# Nanobody edits against a MaoC-like domain-containing protein

The target is a bacterial MaoC-like domain-containing protein.

Target sequence: MAKYYEDFQVGQEWTSPGRTITEADVTAFAMLSGDWDEIHTNEEFSKQESAYKTRIAHGMLGLSLVEGLKKRIPAFADARYIASLEWNWKFTGPILIGDTVHVKFSITKMRESKSRSDRGIIWEGGHMINQRGEVVQEGEHSLMIWRRPK

Starting nanobody, numbered sequentially along the chain: QVQLQESGGGLVQPGGSLRLSCAASGFTFSQFTMGWVRQAPGEGREWVSAIFSQGDIAYYADSVKGRFTIARDNVKNTLYLLMDSLKSDDTAVYYCARLRFFNLKSLERVDYWGQGTQVTVSS

Modelled complex:
């Protein structure tokens, strides 16, 4: 069932499914993005030179998974978005190979468009949390969304 | 109308325990992150603890870790703070808060506040 601006409420919260991050995921993201930095790809380098003492996933891989995990929640999968507007996002801890992450989403702000009566703007907050309960990424994503047709 | 009503405060000796309660009404309690914030005499408000809507994951300020436990009952629409091993530094007004977004560094995302309940730790 399609979801529109009016179907969301500030403070409302959802939880995504979990997703395990594998070595294959990190390699595929390095291939796609061109980011082959040794902290993601070289375990011996990471043991010696990294603060984390093992390879970590790209921060941007984590952020990309936030969108994927969001779409596994029916309310967001059925949402009639127009456009992504802005990410304000922080990388607060590492994602290690083998970690399982999920995301707590909430609506942090909503505003009707002043110039166009058929749409609004939603700010979606997110906390990416690993299997140890640690928040490893967090922030907000603003999106333009259709209002319900009359 | 959103209402948050705290109770369970009082005078207690150092090392003692208290259980604070917050009765919530006027909204679907089980859909919101909730937390406790405190304000000591002459100081600003500070974060104490928060718990996601499912009650599955909670966070604590360093000053209270291991001594305080946040819990929620989504059937009774009640938030709790179990305070053990109380110290004089824990003397404050404790506020129940509904959060639109949990942020360990800021209170800007608190949506609604209760009136507060006084906790005094004194010999």
């Amino acid at each position: 069932m399609a979801k529109y601006y009016e179907d969301f409420q500030v403070g409302q919260e959802w939880t995504s499914p979990g997703r395990t991050i594998t070595e294959a995921d990190v390699t595929a993201f390095a291939m796609l993005s061109g980011d082959w930095d040794e902290i993601h790809t070289n375990e011996e380098f990471s043991k010696q030179e990294s603060a984390y003492k093992t390879r970590i996933a790209h921060g941007m891989l984590g952020l990309s998974l936030v969108e994927g995990l969001k779409k596994r929640i029916p309310a967001f999968a059925d949402a009639r978005y127009i456009a992504s507007l802005e990410w304000n996002w922080k990388f607060t801890g590492p994602i290690l190979i083998g970690d399982t992450v999920h995301v707590k989403f909430s609506i942090t702000k909503m505003r009707e468009s002043k110039s166009r009566s058929d749409r609004g703007i939603i700010w979606e907050g997110g906390h990416m949390i690993n299997q140890r309960g640690e928040v490893v990424q967090e922030g907000e994503h603003s999106l333009m969304i259709w209002r319900r047709p009359k | 109308q959103v209402q948050l009503q705290e109770s369970g405060g009082g005078l207690v000796q150092p090392g003692g325990s208290l259980r604070l309660s917050c009765a919530a009404s006027g909204f679907t309690f089980s859909q919101f992150t909730m937390g406790w914030v405190r304000q000591a005499p002459g100081e600003g408000r500070e974060w104490v603890s928060a718990i996601f809507s499912q009650g599955d994951i909670a966070y604590y300020a360093d000053s209270v870790k291991g001594r305080f436990t946040i819990a929620r009952d989504n059937v009774k629409n009640t938030l709790y703070l179990l305070m053990d091993s109380l110290k004089s530094d824990d003397t404050a007004v404790y506020y129940c808060a509904r959060l639109r977004f949990f942020n360990l560094k800021s209170l800007e995302r608190v949506d609604y506040w209760g009136q507060g309940t006084q906790v005094t730790v004194s010999s």

All structures and binding outcomes here are computed, and none is measured experimentally.

## 1. p.Thr33Phe

The starting nanobody is our first reference. Its Thr33, in CDR1, hydrogen-bonds to target Glu13. Does p.Thr33Phe leave the target bound more firmly?

Result: No, less firmly, by prediction. No reliable bound arrangement emerges. Phenylalanine lacks the hydroxyl that probably suits this acidic partner.

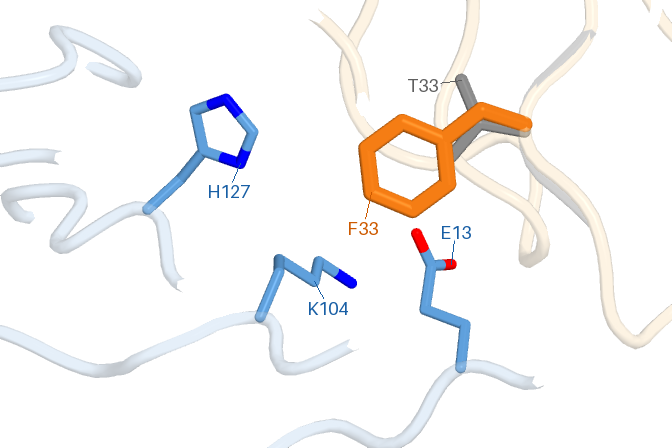
Edit p.Thr33Phe, overlaid on the reference pose, with the old side chain gray, the new one orange and target Glu13, Lys104 and His127 blue. Each close-up shows one of several predicted models, with close polar atoms joined by dashes; some don't hold up in repeat predictions, and the text doesn't count them.

## 2. p.Phe101Pro

In CDR3, binder Phe101 rests against target Thr108, Gly125, Gly126, His127 and Gly139. Does the p.Phe101Pro design outperform the reference at binding?

Result: No, it is predicted to underperform badly. Its placement is uncertain. Proline probably cannot cover this glycine-rich strand surface, and may distort the loop.

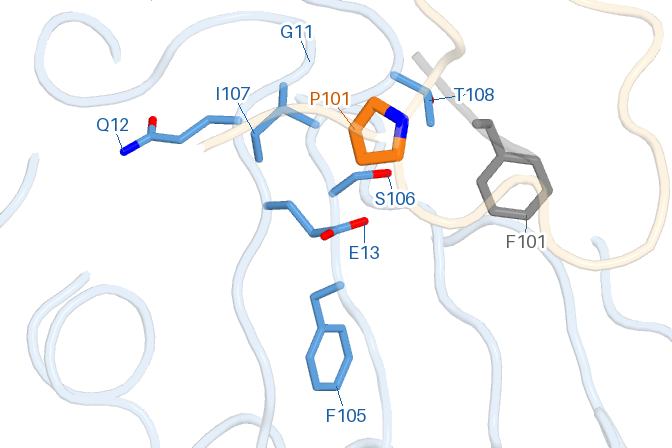
Edit p.Phe101Pro, overlaid on the reference pose, with target residues including Glu13, Ser106 and Thr108.

## 3. p.Phe101Lys

Binder Phe101 therefore still covers the target's glycine-rich patch. Can you tell whether p.Phe101Lys improves affinity?

Result: No, predicted affinity drops. The model settles on no dependable complex. A flexible, charged chain seems a poor substitute for a flat ring here.

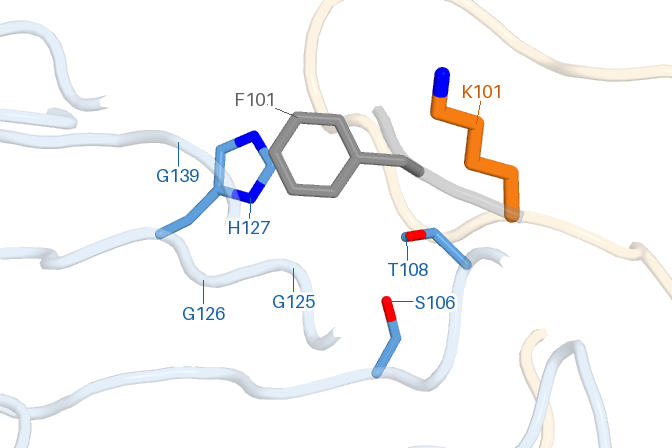
Edit p.Phe101Lys with target Thr108, Gly125, Gly126, His127 and Gly139.

## 4. p.Arg109Tyr

Binder Arg109, in CDR3, forms a salt bridge with target Glu140. If we make p.Arg109Tyr, does binding suffer?

Result: No, predicted binding actually improves, and this design becomes the reference. Tyr109 only grazes target Thr108 and Glu140. The salt bridge appears dispensable, but the contacts do not explain the gain.

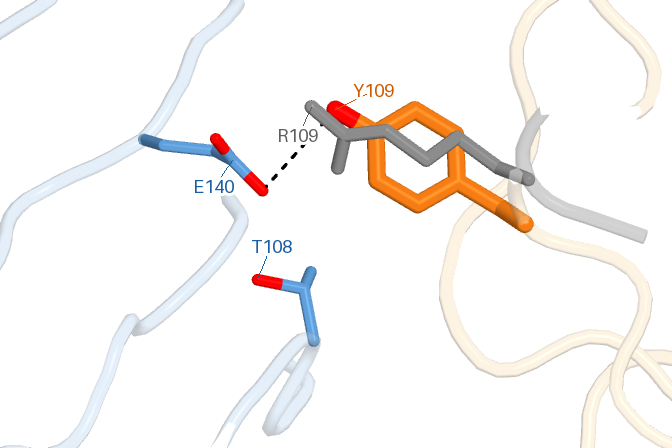
Edit p.Arg109Tyr with target Thr108 and Glu140.

## 5. p.Ser53Phe

Binder Ser53, in CDR2, nestles against target Glu13, hydrogen-bonding through both backbone and side chain. Do you expect a firmer hold with p.Ser53Phe?

Result: No, the computed hold is far weaker. The design has no trustworthy docking position. The ring removes the hydroxyl and probably crowds the glutamate.

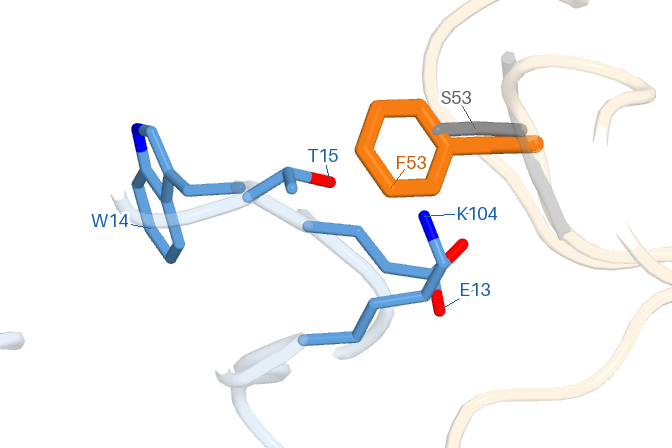
Edit p.Ser53Phe with target Glu13, Trp14, Thr15 and Lys104.

## 6. p.Ser53Met

The edit p.Ser53Met replaces the same serine, beside target Glu13, with a flexible, nonpolar chain. Does this design outperform the reference?

Result: No, it falls far behind in predicted binding. Its contacts cannot be assigned reliably. Flexibility apparently does not make up for extra length and a missing hydroxyl.

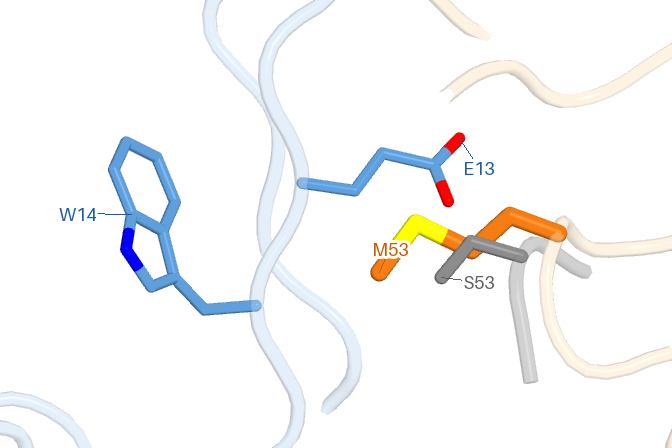
Edit p.Ser53Met with target Glu13 and Trp14.

## 7. p.Phe52Tyr

Binder Phe52, in CDR2, lies against target Glu13, Lys104 and Ile129. Would you say p.Phe52Tyr improves affinity?

Result: No, modelled affinity drops. The bound geometry is unresolved. Tyrosine adds only a hydroxyl, so this site may accommodate a polar ring tip poorly.

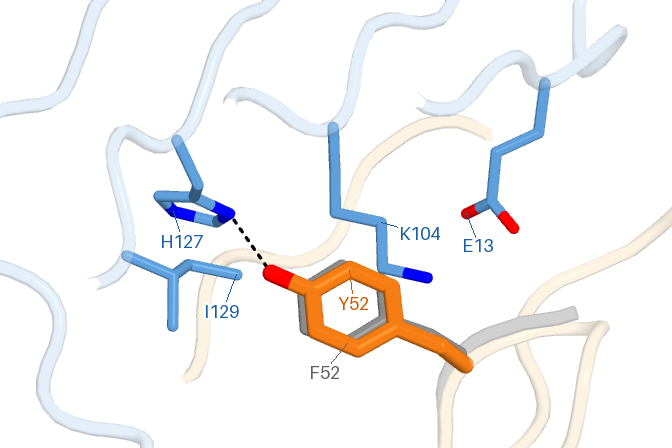
Edit p.Phe52Tyr with target Glu13, Lys104, His127 and Ile129.

## 8. p.Phe102Thr

Binder Phe102, in CDR3, leans on target His127 and hydrogen-bonds to it through the binder backbone. Would binding suffer with p.Phe102Thr?

Result: Yes, binding is predicted to suffer. No convincing complex emerges. A short, polar, beta-branched residue may support this stretch of loop less well.

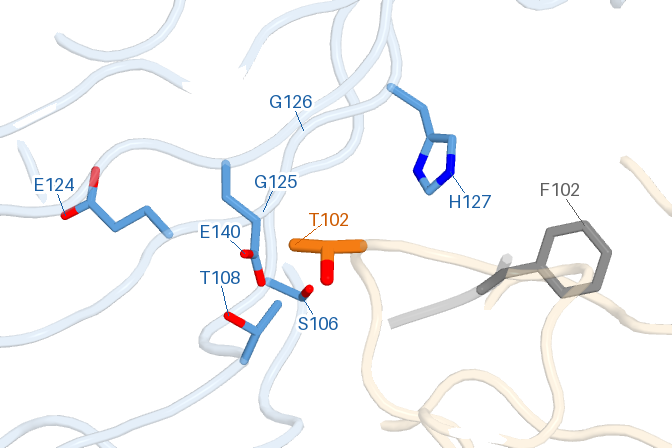
Edit p.Phe102Thr, overlaid on the reference pose, with target residues including Thr108, His127 and Glu140.

## 9. p.Ser53Lys

Return to binder Ser53, hydrogen-bonded to the negatively charged target Glu13. Does p.Ser53Lys, which brings a positive charge, hold the target more firmly?

Result: No, far less firmly in the prediction. The binder's position is doubtful. As with phenylalanine and methionine, the likely problem is a large residue replacing a small hydrogen-bonding one, even with a complementary charge.

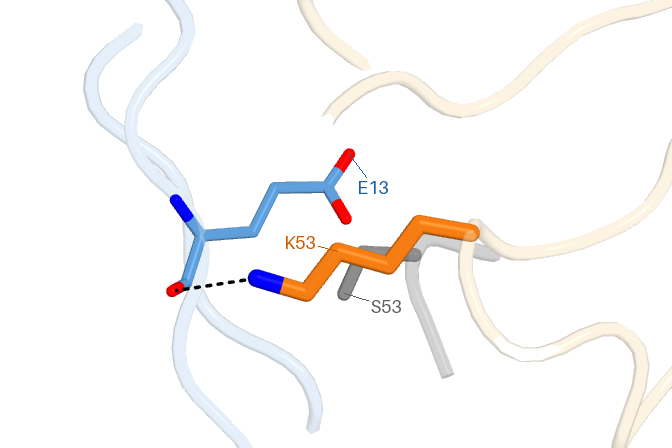
Edit p.Ser53Lys with target Glu13.

## 10. p.Phe102Leu

Binder Phe102 still meets target His127 with both ring and backbone. Does the p.Phe102Leu design outperform the reference?

Result: Yes, it is predicted to bind better and becomes the reference, retaining Tyr109. Leu102 keeps the backbone hydrogen bond without the ring's packing. A smaller hydrophobic residue may suit the loop, though the contacts alone do not explain the gain.

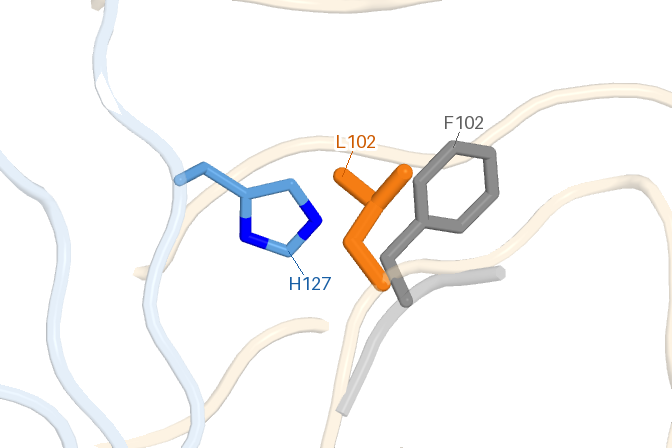
Edit p.Phe102Leu with target His127.

## 11. p.Phe52Pro

In this reference, binder Phe52 touches target Glu13, Lys104, His127 and Ile129. Does p.Phe52Pro improve affinity?

Result: No, predicted affinity drops steeply. The model cannot place this design with confidence. Proline gives up the broad ring surface and may disturb the CDR2 backbone.

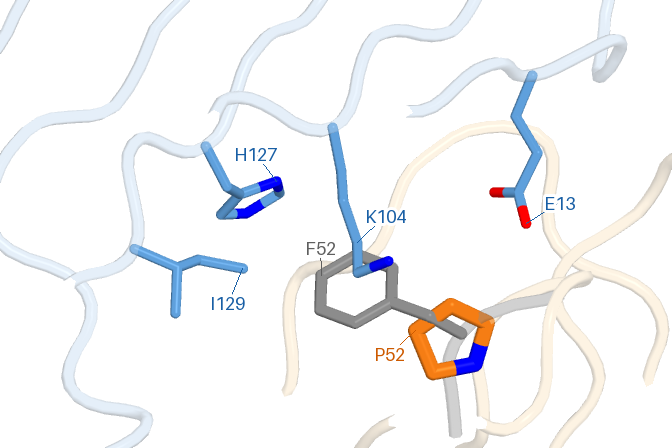
Edit p.Phe52Pro with target Glu13, Lys104, His127 and Ile129.

## 12. p.Phe101Tyr

Binder Phe101 now lies on target Thr108, Gly125, Gly126 and His127. If we make p.Phe101Tyr, does binding suffer?

Result: No, computed binding improves, and the edit joins Tyr109 and Leu102 in the reference. Tyr101 preserves the packing and adds hydrogen bonds to the backbone of target Gly126 and Gly139. Glycines leave their backbone accessible, which probably rewards a flat ring carrying a hydroxyl.

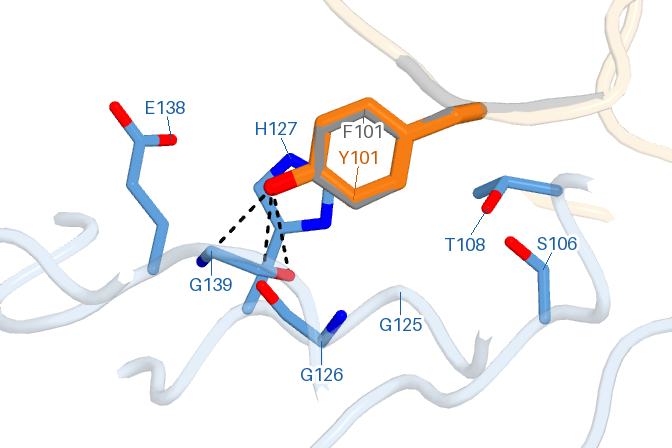
Edit p.Phe101Tyr with target Thr108, Gly125, Gly126, His127 and Gly139.

## 13. p.Leu102Tyr

Binder Leu102 hydrogen-bonds through its backbone to target His127. Does p.Leu102Tyr leave the target more firmly bound?

Result: No, the predicted hold is much weaker. The backbone bond survives, and binder Tyr109 gains packing with target Thr108 and a hydrogen bond to Glu140. However, binder Phe32 and Gln54 lose packing with target Gln12 and Thr15, respectively. The larger side chain may shift how the nanobody sits.

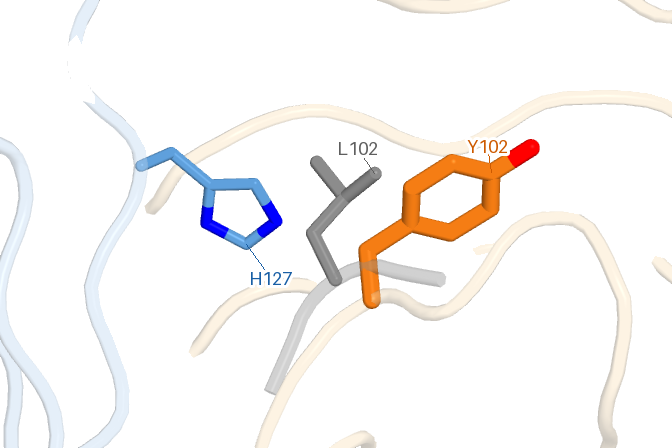
Edit p.Leu102Tyr with target His127.

## 14. p.Asp111Ile

Binder Asp111, in CDR3, only brushes target Val10. Does the p.Asp111Ile design outperform the reference?

Result: No, it is predicted to underperform by a wide margin. Ile111 also scarcely reaches Val10, while binder Tyr101 loses packing with target Gly126. Aspartate may help shape CDR3, since its direct contact explains little.

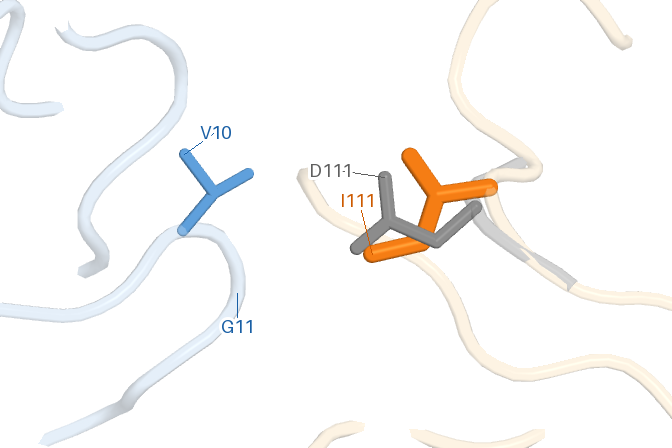
Edit p.Asp111Ile with target Val10 and Gly11.

## 15. p.Phe52Tyr

Binder Phe52 contacts target Glu13, Lys104, His127 and Ile129. With Tyr101 and Leu102 now in the binder, can you tell whether p.Phe52Tyr improves affinity?

Result: No, predicted affinity drops again. Tyr52 trades packing with target His127 for a hydrogen bond. Binder Tyr101 also bonds to His127 but loses its bond to target Gly139, and binder Tyr59 loses packing with target Val135. The added hydroxyl seems to unsettle better interactions nearby.

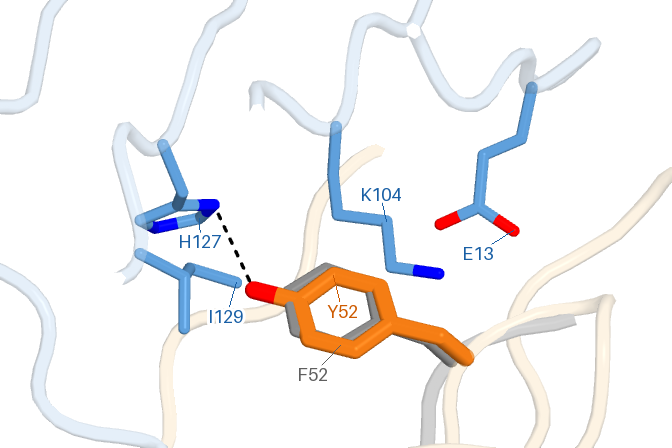
Edit p.Phe52Tyr with target Glu13, Lys104, His127 and Ile129.

## 16. p.Asp111Trp

Binder Asp111 remains in marginal contact with target Val10. Would binding suffer with p.Asp111Trp?

Result: Yes, modelled binding suffers greatly. Trp111 presses against Val10, and binder Arg98 and Tyr101 gain hydrogen bonds to the target's Val10 backbone and His127, respectively. But binder Phe52 loses packing with target His127, binder Tyr59 leaves target Val135, and binder Arg100 loses its backbone bond to target Ser106. As with isoleucine, replacing aspartate may alter the loop at the expense of the wider interface.

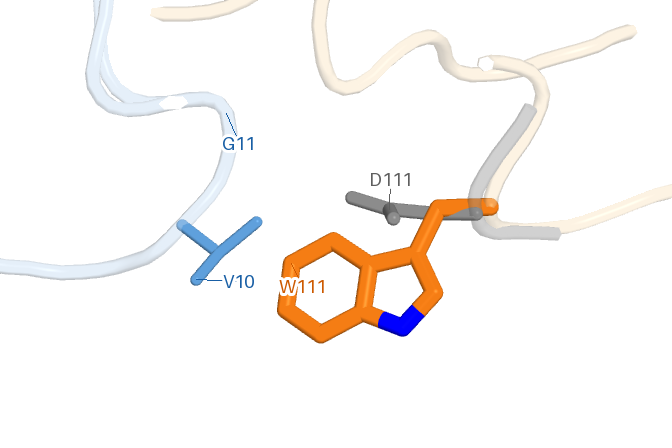
Edit p.Asp111Trp with target Val10 and Gly11.

## 17. p.Gln54Gly

Binder Gln54, in CDR2, hydrogen-bonds to target Thr15 and Lys104 and rests against Thr15. Do you expect p.Gln54Gly to leave the target more firmly bound?

Result: No, far less firmly, by prediction. Gly54 keeps no lasting contact with the target. Glutamine's reach and amide probably matter for bridging these strand residues, and glycine may also loosen the loop.

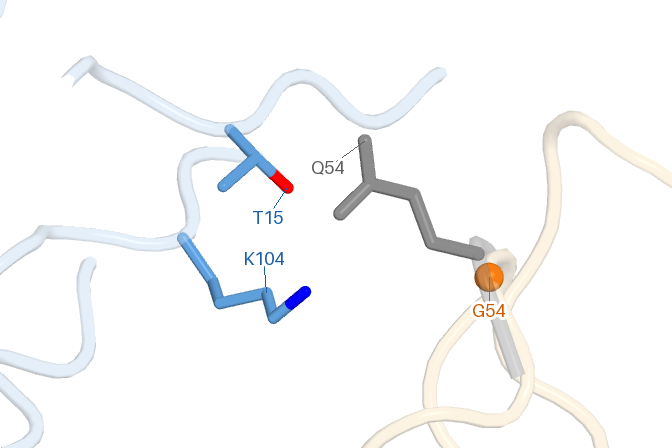
Edit p.Gln54Gly with target Thr15 and Lys104.

## What the predictions favor

The best design carries p.Phe101Tyr, p.Phe102Leu and p.Arg109Tyr. It is predicted to bind far better than the start, with a confidently modelled interface.

Final sequence: QVQLQESGGGLVQPGGSLRLSCAASGFTFSQFTMGWVRQAPGEGREWVSAIFSQGDIAYYADSVKGRFTIARDNVKNTLYLLMDSLKSDDTAVYYCARLRYLNLKSLEYVDYWGQGTQVTVSS

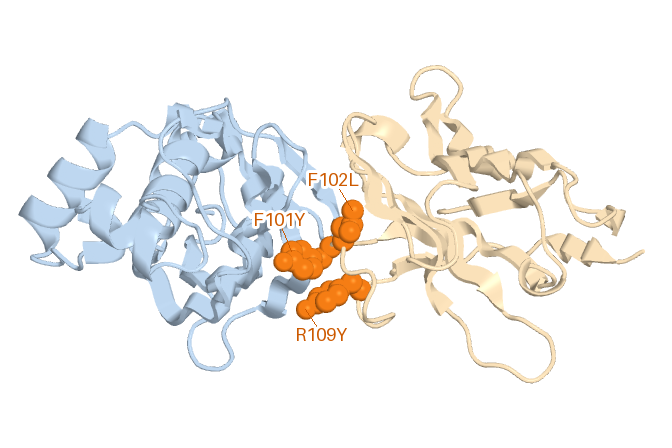
The whole final complex, with the target pale blue, the binder pale orange and side chains that differ from the start as orange spheres.

Around target Glu13, the predictions favor small hydroxyl-bearing binder residues, Thr33 and Ser53. Nearby, they favor Gln54 reaching target Thr15 and Lys104, and the plain ring of Phe52 against target Lys104, His127 and Ile129. Binder Gln31, Phe32, Asp56, Ile57, Tyr59 and Arg100 also make contacts, but their preferences are untested.

In CDR3, the predictions favor tyrosine at 101, covering the target's glycine-rich patch and bonding to its backbone. They prefer a medium-sized hydrophobic leucine at 102, tyrosine over arginine at 109, and aspartate at 111 despite its slight contact.

They argue against bulk at 33 or 53, proline at 52 or 101, lysine at 101, tyrosine at 52 or 102, threonine at 102, glycine at 54 and large hydrophobic residues at 111. Judge any added contact by what the rest of the interface gives up for it.